# Mutating a nanobody against Conidiobolus coronatus thioredoxin

Target, thioredoxin from Conidiobolus coronatus: MIHEVTSEKEFNQTLQENETVIYDFSAEWCGPCRYIEPVVMELSEAYTDVKVYKLDVDKVSSVAESQRIRAMPTLKLYKNGQPVHEVIGPDQKAIENLFHN

Starting nanobody, numbered sequentially along the chain: QVQLVESGGGVVQPGRSLRLSCAASGSTSSIARMGWYRQAPGKQRELVASISNLITYINYADSVKGRFTISRDNSKNTMYLQMNSLKPEDTAVYYCYAVVWVAIRPGVYPKYHYWGQGTQVTVSS

Here is the predicted structure of the unmutated complex.
């Protein structure tokens, strides 16, 4: 199960505590976000060295703004707290590649 | 519900091959991942191999890499484990397992595990 982050403080903490992080930025109104959710859940279980979190852009808009999230879903890879790659949209192959670095 | 039936176990000499099969029935379209565990007498059950139905991912235990190959035939809802170059330490009961993500509502996908009853593999001279 993927942990939902609900505050900016928690968002920053997850990036400081974990070497490799993927964030799934989503919204409740986002149909494509629902479509890829089982895929992301499977990936998070397959790649245990990657910590996967989700964040609702409407609930934590400060983080959505600071991370410049403009479309959903957006998955972003962070290494040692720094953004490295992102995938915009429900492209399963691109999302799988994100877990490979 | 998912039901799993293993077959293909037996007694073989070291260096020989066996192929295990796991036939799945019931709500098979909901299976996210399948695989094999084994348990030798007096030891803990260990993962041997797994294959995802949702993503491109296959995992092998280090002890079987290069000797065992997992595959699936979706038209028959059957998963296979090809076991080559068998060794006495491969002797165990082999269990098929499956993982299902059940969609209750958006964002709520509880995980369920299903197990077969096991098939014995014995490697001895």
């Amino acid at each position: 199960m993927i942990h939902e982050v609900t505050s900016e403080k928690e968002f920053n903490q997850t990036l400081q505590e974990n070497e490799t992080v993927i964030y799934d930025f989503s919204a409740e109104w986002c149909g494509p976000c629902r479509y890829i959710e089982p895929v992301v859940m499977e990936l998070s279980e397959a790649y245990t060295d990657v910590k996967v979190y989700k964040l609702d852009v409407d609930k934590v808009s400060s983080v959505a703004e600071s991370q410049r999230i403009r479309a959903m879903p957006t998955l972003k890879l962070y290494k040692n707290g720094q953004p490295v790659h992102e995938v915009i949209g429900p492209d399963q192959k691109a999302i799988e590649n994100l877990f490979h670095n | 519900q998912v039901q799993l039936v293993e077959s293909g176990g037996g007694v073989v000499q070291p260096g020989r091959s066996l192929r295990l099969s796991c036939a799945a029935s019931g709500s098979t379209s909901s299976i996210a991942r399948m695989g094999w565990y084994r348990q030798a007498p007096g030891k803990q059950r260990e993962l041997v191999a797994s294959i995802s139905n949702l993503i491109t991912y296959i995992n092998y235990a280090d002890s079987v890499k290069g000797r065992f190959t997992i595959s699936r035939d979706n038209s028959k809802n059957t998963m296979y484990l090809q076991m080559n170059s068998l060794k006495p330490e491969d002797t165990a009961v082999y269990y098929c397992y499956a993982v299902v993500w059940v969609a209750i509502r958006p964002g709520v996908y509880p995980k369920y595990h299903y197990w077969g009853q096991g098939t014995q593999v014995t490697v001895s001279s």

All structures and binding outcomes here are computed predictions, not measurements.

## Design 1

All told, the variant with binder Arg33 to Lys and Gly107 to Ser is predicted to bind more weakly than the starting nanobody, which remains the reference.

Arg33, in CDR1, forms salt bridges with target Glu42 and Glu45, while Gly107, in CDR3, only grazes target Glu37 and Lys54. The variant cannot be placed reliably. Lysine keeps the charge but may not span both carboxylates as arginine's broad guanidinium group does, though the serine could also contribute.

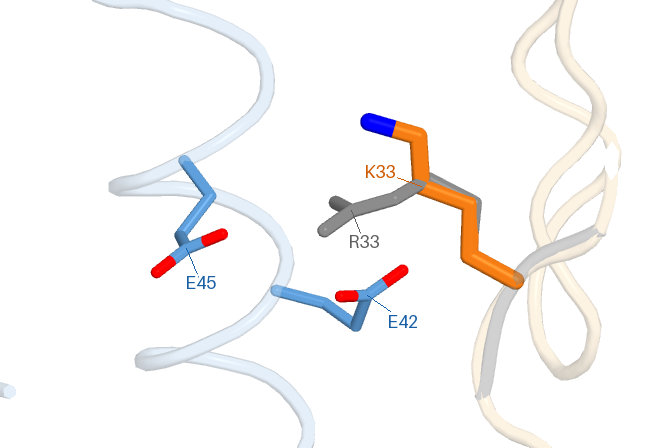
Binder Arg33 to Lys, overlaid on the reference pose, with the old side chain gray, the new one orange, and target Glu42 and Glu45 blue. Throughout, dashed lines are the polar contacts of just the one model drawn; the text follows the consensus of the predictions, so the two can differ.

## Design 2

Asn53 to Ile with Tyr57 to Trp, versus the reference: the advantage in predicted binding goes to the variant.

Both positions lie in CDR2. Position 53 has no stable target contact before or after. Tyr57 rests against target Ala46 and Tyr47, and Trp57 against Ala46 alone. The contacts do not explain the gain, and neither mutation can be credited separately. Both carry forward in the new reference.

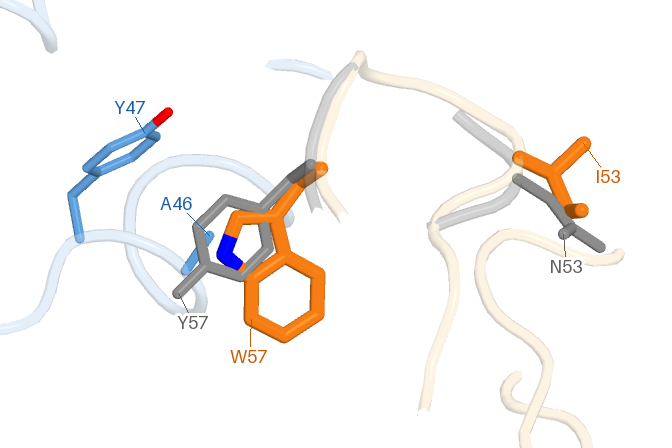
Binder Tyr57 to Trp and Asn53 to Ile, with target Ala46 and Tyr47.

## Design 3

After Thr56 to Asp, the binder is expected to show about the same affinity as the reference.

Thr56, in CDR2, makes a backbone hydrogen bond to target Glu96. Asp56 only brushes that residue, while binder Leu54 gains packing against target Val39. These shifts may offset each other, or the bond may matter little. Thr56 stays.

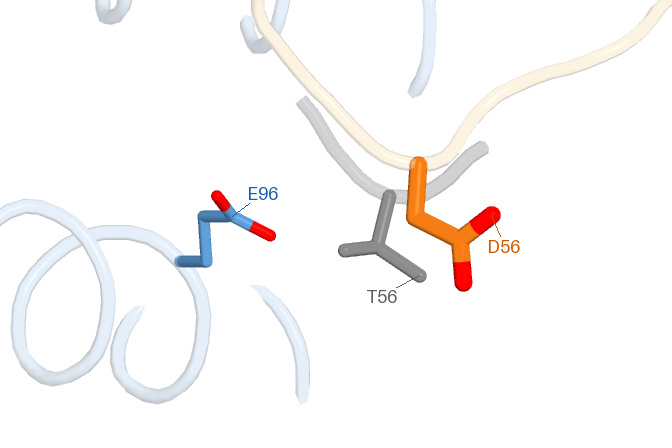
Binder Thr56 to Asp, with target Glu96.

## Design 4

Should Leu54 to Arg be adopted, the target is predicted to be held far more weakly.

Leu54, in CDR2, lies against target Pro38 and Glu42, and its backbone hydrogen-bonds to target Gln92. With arginine, no dependable pose emerges. Despite the nearby glutamate, this spot probably suits a hydrophobic side chain better than a long, charged one. Leu54 stays.

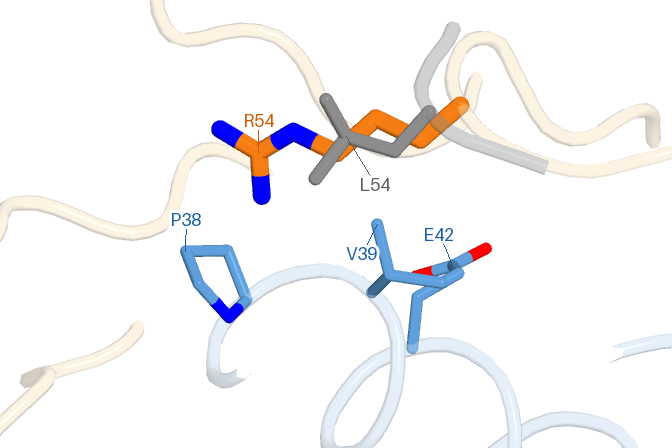
Binder Leu54 to Arg, with target Pro38, Val39 and Glu42.

## Design 5

If you mutate Arg33 to Gly and Gly107 to Leu, predicted binding drops sharply.

Glycine removes the side chain that pairs with target Glu42 and Glu45, and leucine adds bulk where the binder only skims target Glu37. The variant's placement is uncertain. Lost salt bridges are a plausible cause, but replacing Gly107 may also restrict the shape of CDR3. Neither mutation is kept.

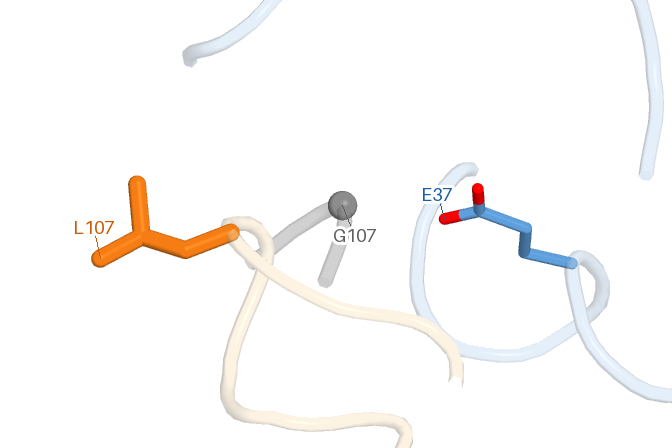
Binder Gly107 to Leu, overlaid on the reference pose, with target Glu37.

## Design 6

The mutation is Pro106 to Tyr; in predicted binding, it outperforms the reference.

Pro106, in CDR3, touches target Arg34. Tyr106 instead lies against target Ala27 and Glu28 and hydrogen-bonds to target Ser26 and Asp56. Binder Trp101 also gains packing against target Glu42. A large ring tipped with a hydroxyl seems to suit this patch, offering both surface and polar bonds beyond proline's reach. Tyr106 joins the reference.

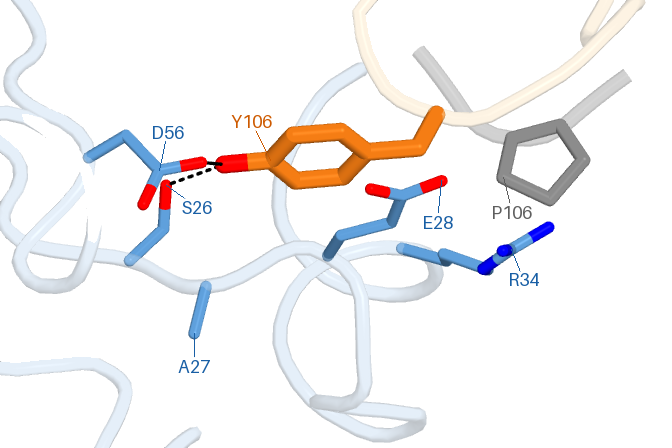
Binder Pro106 to Tyr, with target Ser26, Ala27, Glu28, Arg34 and Asp56.

## Design 7

All told, the variant with Tyr109 to Arg and His113 to Glu is predicted to bind more strongly.

Both positions are in CDR3. Arg109 keeps the tyrosine's packing against target Glu37 and Met41. It also reaches target Pro38, forms a salt bridge with Glu37 and hydrogen-bonds to the backbone of target Arg34. Position 113 has no lasting contact either way, so arginine is the likelier contributor, though it is not tested alone.

Elsewhere, binder Trp57 gains contact with target Glu45. Binder Thr56 and Tyr106 lose their bonds to target Glu96 and Ser26, respectively, and binder Trp101 loses its packing against target Glu42. Both mutations enter the reference.

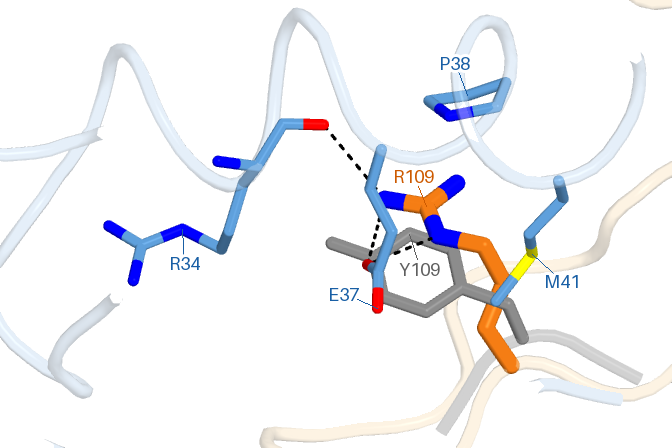
Binder Tyr109 to Arg, with target Arg34, Glu37, Pro38 and Met41.

## Design 8

Arg33 to Ser with Lys111 to Arg, versus the reference: a large predicted advantage to the reference.

Binder Arg33 pairs with target Glu42 and Glu45, and Lys111, in CDR3, also pairs with Glu45. The variant has no trustworthy pose. Position 111 keeps its charge while position 33 loses both charge and reach, making serine the more likely cause. Both mutations are dropped.

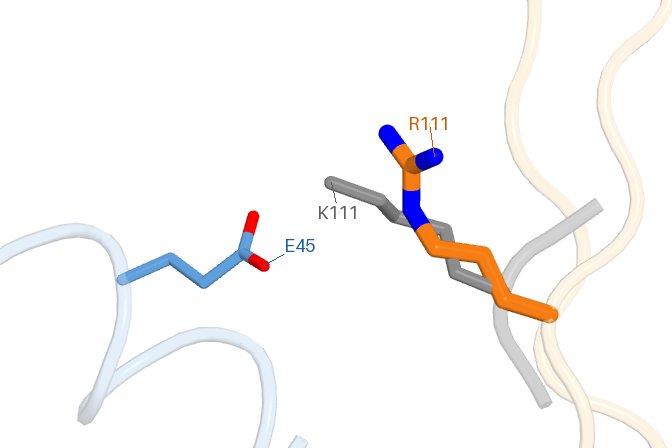
Binder Lys111 to Arg, overlaid on the reference pose, with target Glu45.

## Design 9

After Trp101 to Asn and Pro110 to Met, the binder shows a large loss in computed affinity.

Trp101, in CDR3, covers target Pro38, Met41 and Glu45 and hydrogen-bonds to target Glu42. Asn101 retains only Met41. Pro110 grazes target Met1, and Met110 makes no stable contact. Binder Arg33, Trp57 and Arg109 also lose some packing, although Thr56 regains its bond to target Glu96. The broad indole ring probably helps seat the surrounding interface. The reference is unchanged.

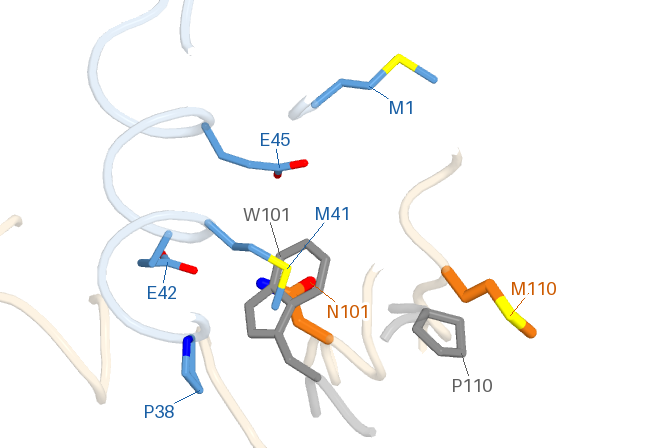
Binder Trp101 to Asn and Pro110 to Met, with target Met1, Pro38, Met41, Glu42 and Glu45.

## Design 10

Should Leu54 to Met and Tyr106 to Asn be adopted, the modelled hold on the target becomes far weaker.

Met54 preserves leucine's contacts with target Pro38, Glu42 and Gln92. Asn106 gives up the packing against target Ala27 and Glu28 and the hydrogen bond to target Asp56. This suggests that asparagine is too short for the patch, although a cost from methionine is not excluded. Neither is kept.

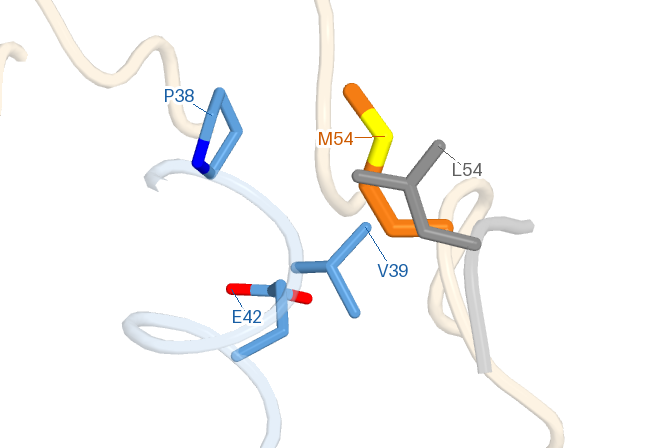
Binder Leu54 to Met, with target Pro38, Val39 and Glu42.

## Design 11

If you mutate Trp57 to His and Arg109 to Tyr, predicted binding goes down.

The smaller His57 keeps target Ala46 but loses Glu45. Tyr109 lies against target Arg34, Glu37 and Met41, without arginine's salt bridge, hydrogen bond or Pro38 contact. Binder Trp101 regains packing against target Glu42, and binder Tyr106 its bond to target Ser26, apparently without making up the difference. The reference stands.

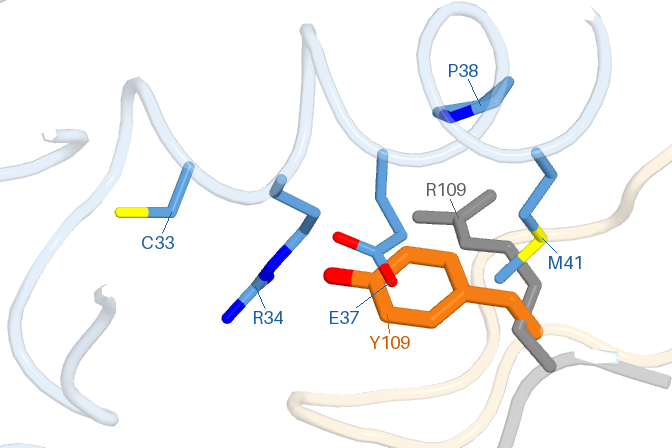
Binder Arg109 to Tyr, with target Cys33, Arg34, Glu37, Pro38 and Met41.

## Design 12

The mutations are Ile55 to Arg and Arg109 to Tyr; in predicted binding, the pair falls far short of the reference.

The binder adopts a different pose. Ile55, in CDR2, sits against target Glu42, Leu43 and Glu96, whereas Arg55 forms salt bridges with target Glu28 and Asp56. Position 109 moves from around target Glu37 to Trp29, Cys30, Pro32 and Met72. Because Tyr109 fits the original pose in earlier designs, placing a charge beside target Leu43 probably drives the move. Neither mutation is kept.

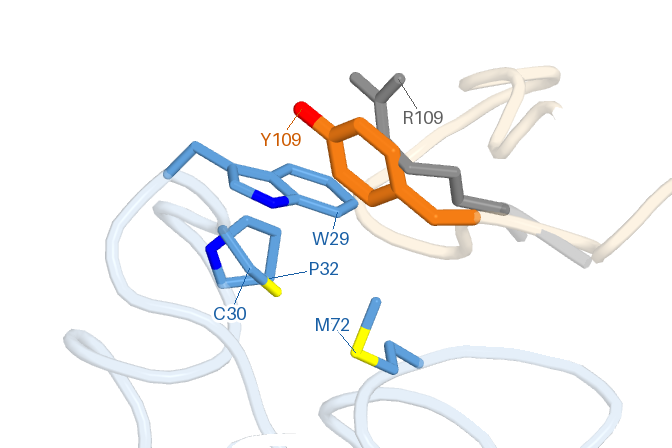
Binder Arg109 to Tyr, with the reference binder overlaid on the variant's pose, beside target Trp29, Cys30, Pro32 and Met72.

## Design 13

All told, the variant with Leu54 to Ile and Trp101 to Lys is predicted to bind far more weakly.

Both original residues contact target Pro38 and Glu42, and the variant finds no reliable placement. Lysine complements the acidic surface in charge but lacks tryptophan's flat face, while isoleucine branches closer to the backbone than leucine. Either could spoil the fit, and both are dropped.

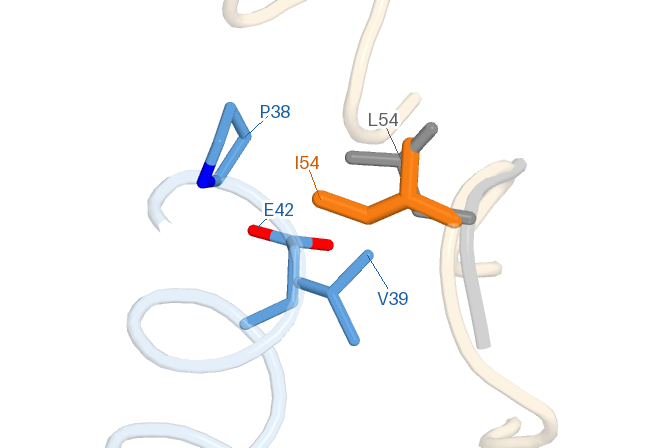
Binder Leu54 to Ile, overlaid on the reference pose, with target Pro38, Val39 and Glu42.

## Design 14

Arg33 to Asn with Tyr106 to His, versus the reference: predicted binding strongly favors the reference.

The variant's pose is too uncertain to assign contacts. Neutral asparagine cannot form the salt bridges to target Glu42 and Glu45, and histidine may not reach target Asp56 as tyrosine's hydroxyl does. The two effects cannot be separated, and the reference stands.

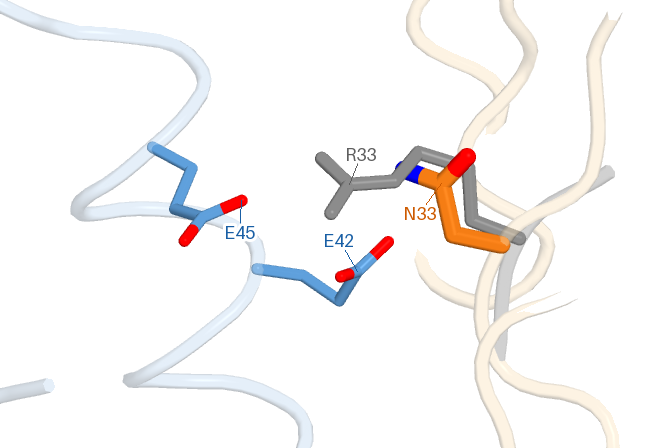
Binder Arg33 to Asn, overlaid on the reference pose, with target Glu42 and Glu45.

## Design 15

After Pro110 to Phe, computed affinity is roughly on a par with the reference.

Proline's faint contact with target Met1 disappears, and phenylalanine finds no steady partner. Binder Tyr106 adds hydrogen bonds to target Ser26 and the backbone of Ala27, with no evident benefit. Position 110 appears peripheral, which supports Trp101 to Asn as the main cause of the loss in Design 9. Pro110 stays.

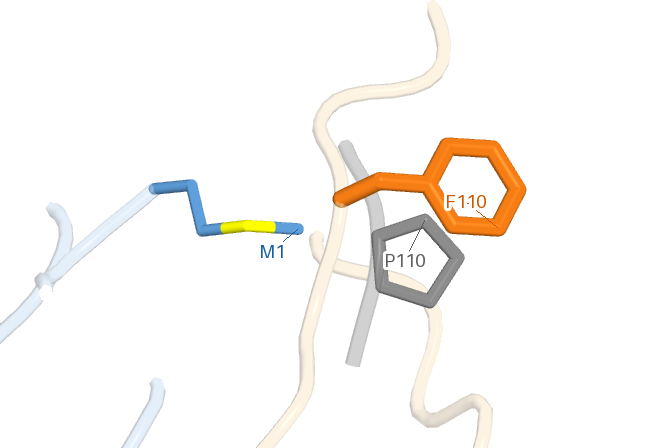
Binder Pro110 to Phe, with target Met1.

## Design 16

Should Trp57 to Met and Arg109 to Met be adopted, the target is expected to be held much more weakly.

Met57 keeps target Ala46 and trades Glu45 for Tyr47. Met109 preserves the packing against target Glu37, Pro38 and Met41 but loses arginine's polar bonds. Binder Ile55 loses target Glu96, while binder Trp101 and Tyr106 regain the same contacts as in Design 11. Packing alone may be a poor substitute for Arg109, though losing the ring at 57 may also matter. Neither is kept.

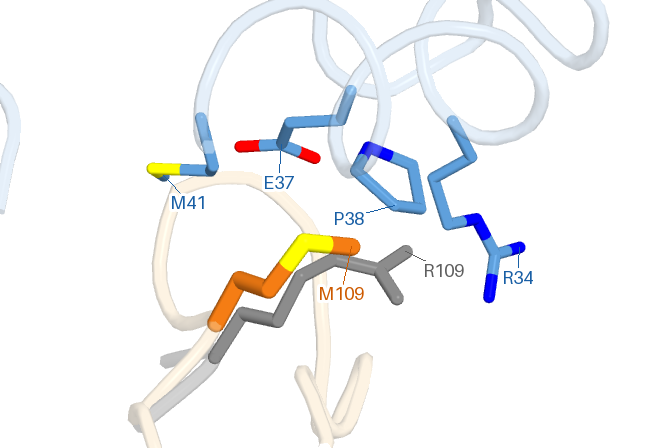
Binder Arg109 to Met, with target Arg34, Glu37, Pro38 and Met41.

## Design 17

If you mutate Ser52 to Asp and Tyr106 to Asn, predicted binding falls steeply.

Ser52, in CDR2, hydrogen-bonds to target Glu42, which aspartate would probably repel. Asn106 also appears in Design 10, where it loses target Ala27, Glu28 and Asp56. Here no convincing pose emerges at all, so both mutations may contribute. The reference is unchanged.

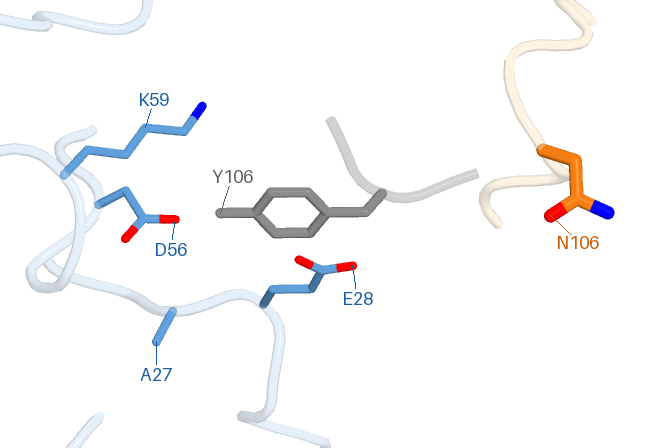
Binder Tyr106 to Asn, overlaid on the reference pose, with target Ala27, Glu28, Asp56 and Lys59.

## Overall best design

Design 7 is the overall best, with a confidently modelled interface and far stronger predicted binding than the start. It carries Asn53 to Ile, Tyr57 to Trp, Pro106 to Tyr, Tyr109 to Arg and His113 to Glu.

Its sequence: QVQLVESGGGVVQPGRSLRLSCAASGSTSSIARMGWYRQAPGKQRELVASISILITWINYADSVKGRFTISRDNSKNTMYLQMNSLKPEDTAVYYCYAVVWVAIRYGVRPKYEYWGQGTQVTVSS

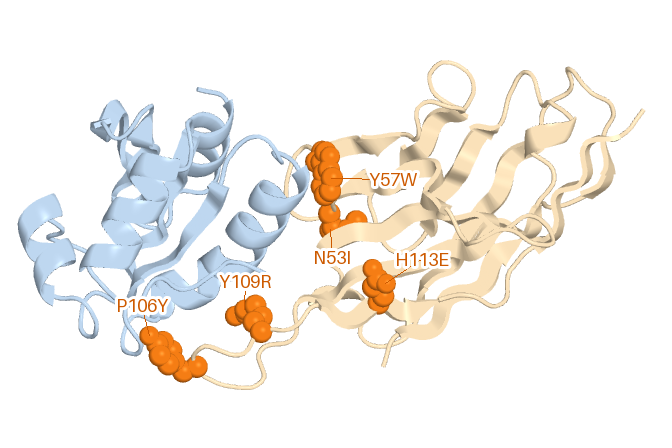
The whole final complex, with the target pale blue, the binder pale orange, and side chains that differ from the start as orange spheres.

## What this target wants from a binder

The predictions favor well-placed positive charges along the target's acidic helix: binder Arg33 against target Glu42 and Glu45, Arg109 against target Glu37, and Lys111 against target Glu45. Around these, they favor binder Trp101 across target Pro38 and Met41, hydrophobic Leu54 and Ile55 in CDR2, and a small, neutral hydrogen-bond donor at binder position 52. Binder Tyr106, reaching target Ala27, Glu28 and Asp56, is the only gain traced to a single mutation. Support for Trp57 and most other binder positions comes from paired mutations and is less certain.

The predictions disfavor every variant that replaces binder Arg33, even with lysine, as well as those with smaller side chains at 101 or 106 or an acid at 52. Positive charge is not favored everywhere, since variants placing it at binder packing positions 54, 55 or 101 fare far worse. Binder positions 56 and 110 tolerate the single mutations tried, with no predicted gain.